User: How does this minibinder sit on the bacterial transcription termination/antitermination protein NusG?

Target: MSEERDMQWYVVHTYSGHENKVKTTIENTVKNRGMENIIEQVIVPTEDVVTTTKTGKEKMVQRKVFPSYVIVKMEMTDESWYVVRNTKGVTGFVGPGSKPVPLTVDEVRAMGIELPASKIVSGEIDLNPGDTVRVISGAFVDNVGEVEDVNIEKKEVKVYVNAFGRKALVTLGLENIEKI

Starting binder: PSWRDFSPASRAEIIRALEEAYEEQDRLFPRLLAEGVSVGAAFRYLRGRKRARMARAYYRPRRRQ

Predicted complex (target, then binder):
């Protein structure tokens, strides 16, 4: 009935390091076969994390959230299954017995597939004290916290981060959070 | 406190905790899936573990004083 209800997110296993090649190959096959309405999106989830170089300097690097996995928004049919499964570098869908199991809406949101916090800066989405946010990059990635104060001019937010029932107030850039 | 408010030693510990959390996730995620844990459950479990690890690094006594 509803095409949006038939579109779900699936997790696909790949050889390590082949994630972007698999993404590109699926996208090309979809385009070549006119299947954009069935296989709508292919994502290799990443997040920015801070690390230390060999010289001891700190830098931000982009890290794959799940190496060897690709996330695909698609309607599951024999045809779409076949296209994905037979893509070079794909070992199979994730699920019991390689049977595809879709992600729930809450799981999709928790995995950071939602749009970045740039909409907060532009005013498309309001961010207010008391709102709940998730840290999506930087040293505090994956923390969920409650907004204490928002400074749009500095592009900063003060967030209470909860861990083990304790709160800590941290200052984060708006680009490092998303409203949930 | 902002990232710049942490000492260099505290920042190094936090970075190491991040690296350890991702190494653990990379090792355990495929194992959990192979054992029949759903993708969502495995992700939430590992995210919880990562969050706990980062909180311990964040709350180290020298940071609080």
């Amino acid at each position: 009935m509803s095409e949006e209800r038939d579109m779900q997110w699936y997790v696909v296993h790949t050889y390590s390091g082949h994630e972007n090649k698999v993404k590109t190959t699926i996208e090309n096959t979809v385009k070549n076969r006119g299947m954009e309405n069935i296989i709508e999106q292919v994502i290799v989830p990443t997040e920015d994390v801070v690390t230390t170089t060999k010289t001891g300097k700190e830098k931000m690097v982009q890290r794959k959230v799940f190496p060897s996995y690709v996330i695909v928004k698609m309607e599951m049919t024999d045809e779409s299954w076949y296209v994905v499964r037979n893509t070079k570098g794909v070992t199979g869908f994730v699920g019991p017995g390689s049977k595809p199991v879709p992600l729930t809406v809450d799981e999709v949101r928790a995995m950071g597939i939602e749009l970045p916090a740039s909409k907060i800066v532009s005013g498309e989405i309001d961010l207010n004290p008391g709102d709940t946010v998730r840290v999506i990059s930087g040293a505090f990635v994956d923390n969920v916290g409650e907004v204490e104060d928002v400074n749009i001019e500095k592009k900063e937010v003060k967030v209470y981060v909860n861990a083990f029932g304790r709160k800590a107030l941290v200052t984060l850039g708006l680009e490092n959070i998303e409203k949930i | 406190p902002s990232w710049r408010d942490f000492s260099p030693a505290s920042r190094a510990e936090i970075i190491r905790a991040l690296e350890e959390a991702y190494e653990e996730q990379d090792r355990l995620f495929p194992r959990l899936l192979a054992e029949g844990v759903s993708v969502g459950a495995a992700f939430r479990y590992l995210r919880g573990r990562k969050r706990a690890r980062m909180a311990r690094a964040y709350y180290r006594p020298r940071r609080r004083q």

Reply: The structures, and every verdict on whether a mutation helps, hurts or leaves binding alone, come from computation rather than measurement. The binder's first helix runs from target V50 and E58 to a hydrophobic patch around F66 and Y69. Its second helix also covers target F66 and reaches A110, M111 and D142.

User: What does R47V do to the binder?

Reply: It is predicted to impair binding. In the second helix, arginine forms a salt bridge with target D142, whereas valine rests against target F66 and A110. The binder shifts and its L33 loses contact, so the starting design remains the current lead.

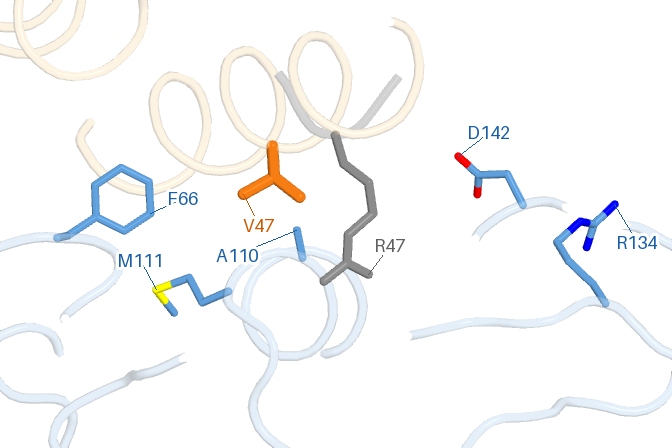
R47V near target F66, A110 and D142, with the old side chain gray, the new one orange and target residues blue. Throughout, dashed lines are the polar contacts of just the one model drawn; only those that persist from model to model count as bonds in the text.

User: What about F43I+Y59I?

Reply: This pair is computed to be favorable and becomes the current lead. Binder I43 keeps phenylalanine's hydrophobic partners, target F66, A110 and M111. Farther along the second helix, position 59 trades a hydrogen bond to the target A168 backbone for contact with A163 and F164. Either mutation could be responsible.

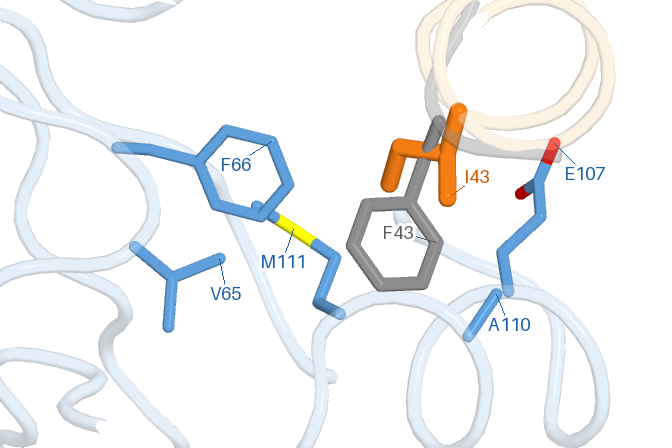
F43I beside target F66, A110 and M111.

User: And D26S+I59V?

Reply: Predicted binding is about the same, so neither is kept. In the first helix, serine still touches target P67 but loses aspartate's salt bridge to target R63, while binder V59 has no lasting partner. The lost contacts seem dispensable here.

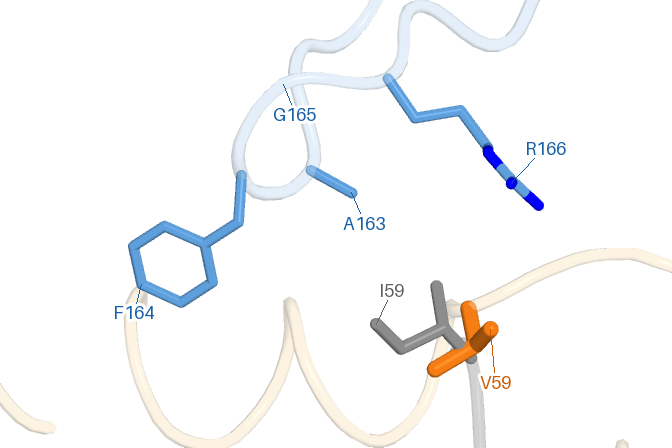
I59V beside target A163 and F164.

User: How does F6W+R51G fare?

Reply: It is computed to be unfavorable and is dropped. Position 6, in the binder's opening loop, loses target F140, and glycine gives up arginine's hydrogen bond to the target D142 backbone. The binder also moves. Glycine may loosen the second helix, but the two effects cannot be separated.

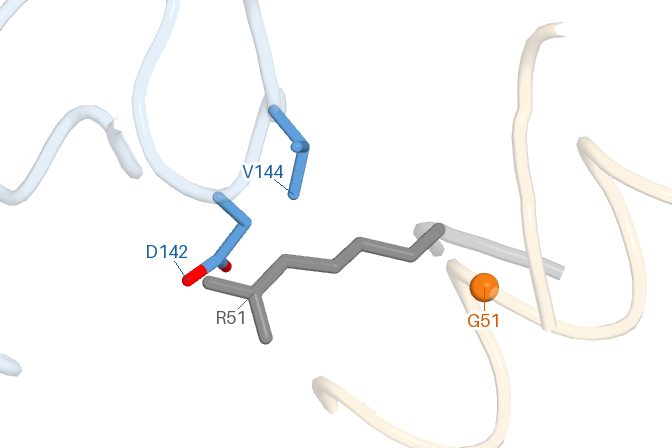
R51G near target D142 and V144.

User: What happens with W3F+Q25N?

Reply: The candidate is computed to be neutral, and the current lead stands. Binder F3 still lies against target V50 and E58, without tryptophan's hydrogen bond. Binder N25, a shorter amide, preserves both the hydrogen bond to the target V65 backbone and the contact with F66.

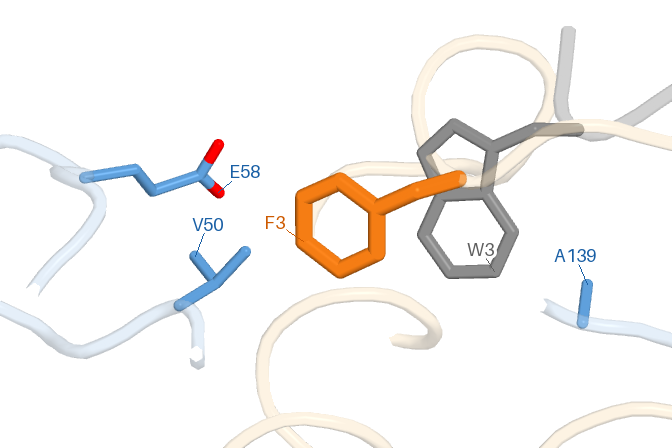
W3F with target V50, E58 and A139.

User: And K50R+I59R?

Reply: These are predicted to improve binding, and both carry forward. Lysine 50 forms a salt bridge with target E47 alone, while arginine's broad charged group spans E47 and D142. Binder R59 gives up target A163 and F164. The double bridge is a plausible cause, though it is not tested alone.

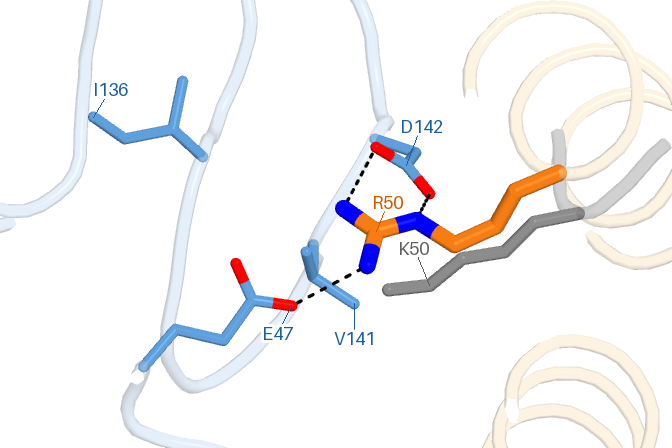
K50R with target E47 and D142.

User: What does F29L+R51N do?

Reply: It is predicted to impair binding and is set aside. Binder L29 touches target F66 and Y69 as phenylalanine does, but N51 loses target R134 and D142, and the binder repositions. A ring may suit the aromatic patch better, or the cost may lie at position 51.

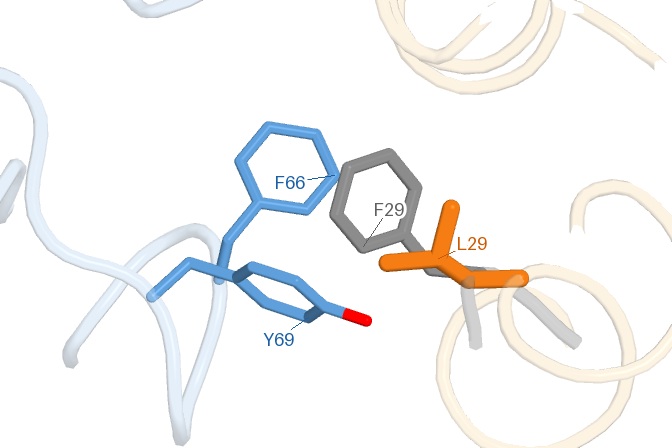
F29L beside target F66 and Y69.

User: How about S2R?

Reply: Binding is predicted to be essentially unchanged, so serine stays. It touches target V170 from the opening loop, while arginine finds no stable partner, suggesting that this contact matters little.

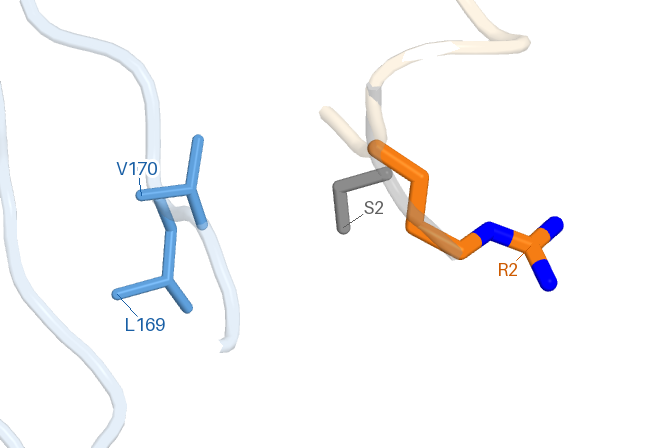
S2R near target L169 and V170.

User: What does R47V do on the current lead?

Reply: Here it is computed to be favorable, and it is adopted. Position 47 exchanges a salt bridge with target E47 for nonpolar contact with F66 and A110, and the binder resettles. Unlike in the starting design, binder R47 has no bridge to target D142 to lose, and binder R50 also pairs with target E47. That may explain the reversal.

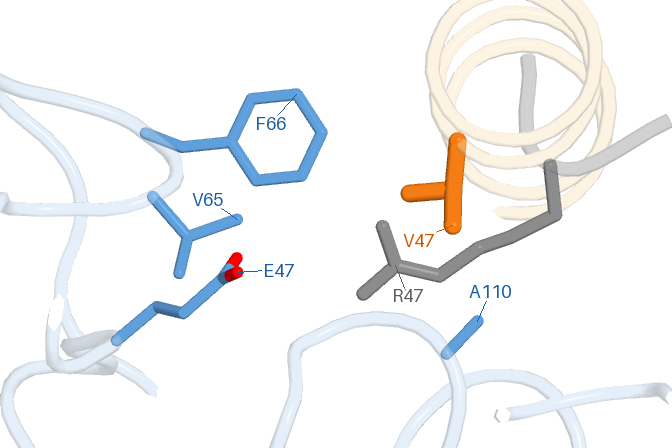
R47V among target E47, F66 and A110.

User: And R11Y?

Reply: It is predicted to impair binding severely, so arginine stays. Tyrosine lies against target V50 and E58 but cannot replace the salt bridge to E58. The binder shifts, losing hydrogen bonds from its W3 and E19 as well. The charge pair probably anchors this end of the first helix.

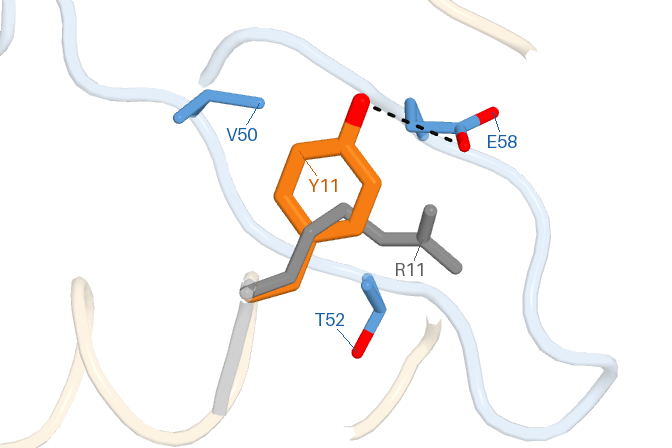
R11Y near target V50 and E58, with the old binder superimposed on the new pose.

User: What about L33F+R59W?

Reply: This candidate is computed to be strongly unfavorable and is discarded. Beforehand, binder L33 sits against target Y69 and V94, and binder R59 has no persistent contact. With both aromatics the binder cannot be placed reliably, so contacts offer no explanation.

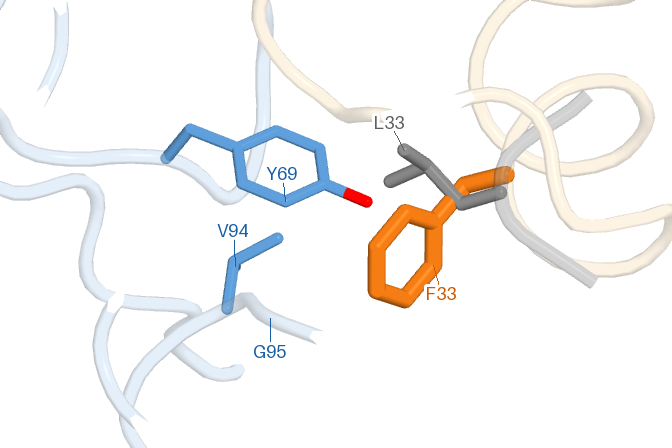
L33F with target Y69, V94 and G95.

User: How does D26I+F29Q turn out?

Reply: It is predicted to impair binding greatly, and the current lead holds. Position 26 loses target R63 and P67, while glutamine leaves target F66 and only grazes Y69 as the binder moves. Since serine at 26 was tolerated earlier, putting a polar group at the aromatic patch is the likelier problem.

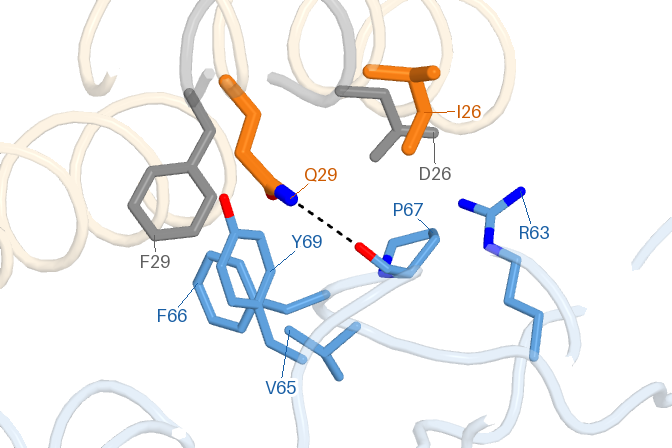
D26I+F29Q near target R63, F66, P67 and Y69.

User: And L33F+R44H?

Reply: The pair is computed to be highly unfavorable and is not kept. Binder F33 retains leucine's partners, target Y69 and V94. In the second helix, histidine loses arginine's salt bridge to target E107 and merely brushes that area. Lost charge, extra bulk at 33, or both could be responsible.

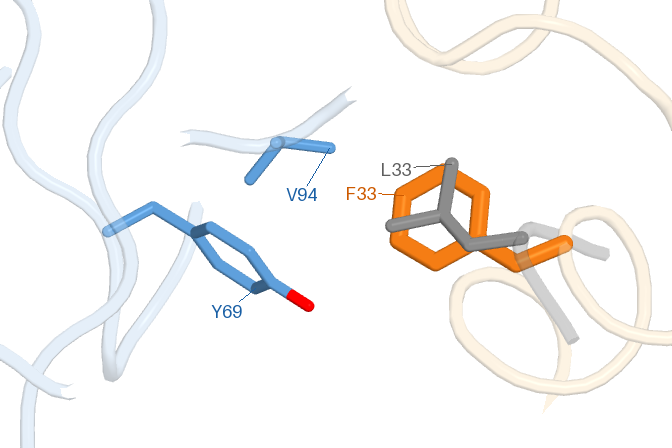
L33F beside target Y69 and V94.

User: What about D26Q+R44H?

Reply: It is predicted to impair binding, so neither carries forward. Glutamine keeps target P67 but not the bridge to target R63, and histidine loses target E107. The tolerance of serine at 26 points toward R44H, without isolating it.

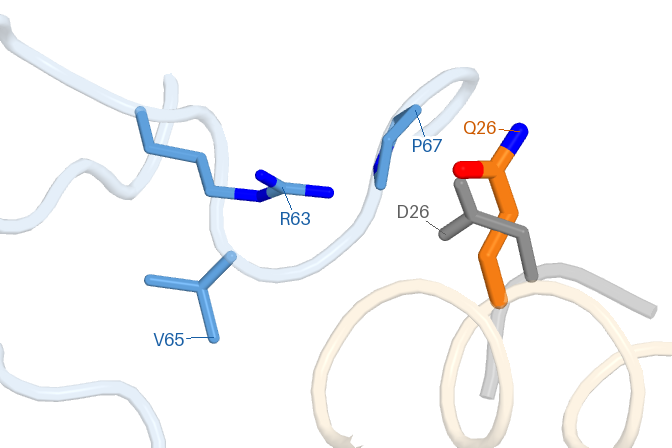
D26Q near target R63 and P67.

User: What does W3F do alone?

Reply: Little change in binding is predicted, and the current lead stays. Phenylalanine preserves contact with target V50 and E58, so tryptophan's hydrogen bond to E58 appears to add little.

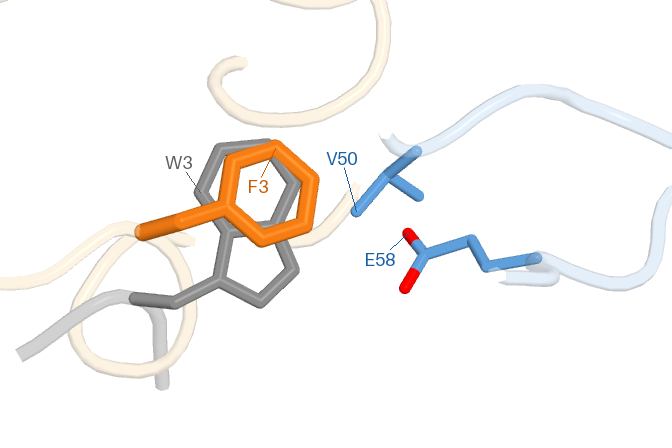
W3F beside target V50 and E58.

User: And W3F+P61V?

Reply: Together they are predicted to improve binding, and this candidate becomes the current lead. Binder F3 keeps target V50 but loses E58, and position 61 has no regular contact before or after. Because W3F alone is neutral, P61V seems to make the difference, by itself or in combination. The contacts do not say why, though removing proline may steady the second helix.

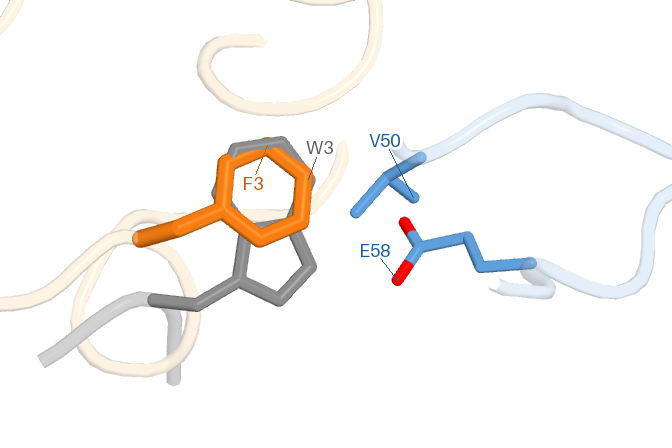
W3F near target V50 and E58, with the old binder overlaid on the new pose.

User: How does I15V fare?

Reply: It is computed to be neutral, so isoleucine stays. The smaller side chain in the first helix keeps target V50 and T51 but loses E58 as the binder shifts. Either branched residue seems adequate.

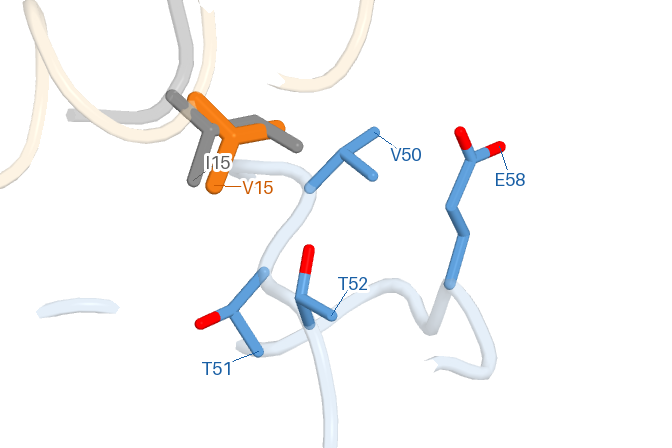
I15V with target V50, T51 and E58.

User: Which design comes out best?

Reply: The one carrying W3F+F43I+R47V+K50R+Y59R+P61V is predicted to bind far better than the start, with a confidently modelled interface. In that model, binder R59 forms a salt bridge with target E146.

Final binder: PSFRDFSPASRAEIIRALEEAYEEQDRLFPRLLAEGVSVGAAIRYLVGRRRARMARAYRRVRRRQ

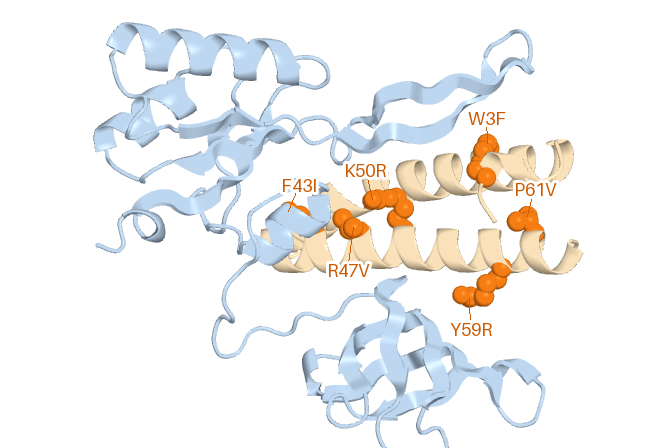
The whole final complex, with the target pale blue, the binder pale orange and side chains that differ from the start as orange spheres.

User: What does this target want from a binder?

Reply: The predictions favor hydrophobic cover over target F66, Y69, V94, A110 and M111, supplied by binder F29, L33, I43 and V47, although valine at 47 helps only after other mutations. Around that patch they favor arginines facing acids: binder R11 with target E58, binder R44 with target E107, and binder R50 with target E47. The evidence is most direct for R11.

Near target V50, binder position 3 accepts phenylalanine or tryptophan, and position 15 isoleucine or valine. Valine is preferred to proline at 61. The predictions argue against tyrosine at 11 and, from paired mutations only, against replacing binder F29, enlarging L33, or removing the arginines at 44 and 51.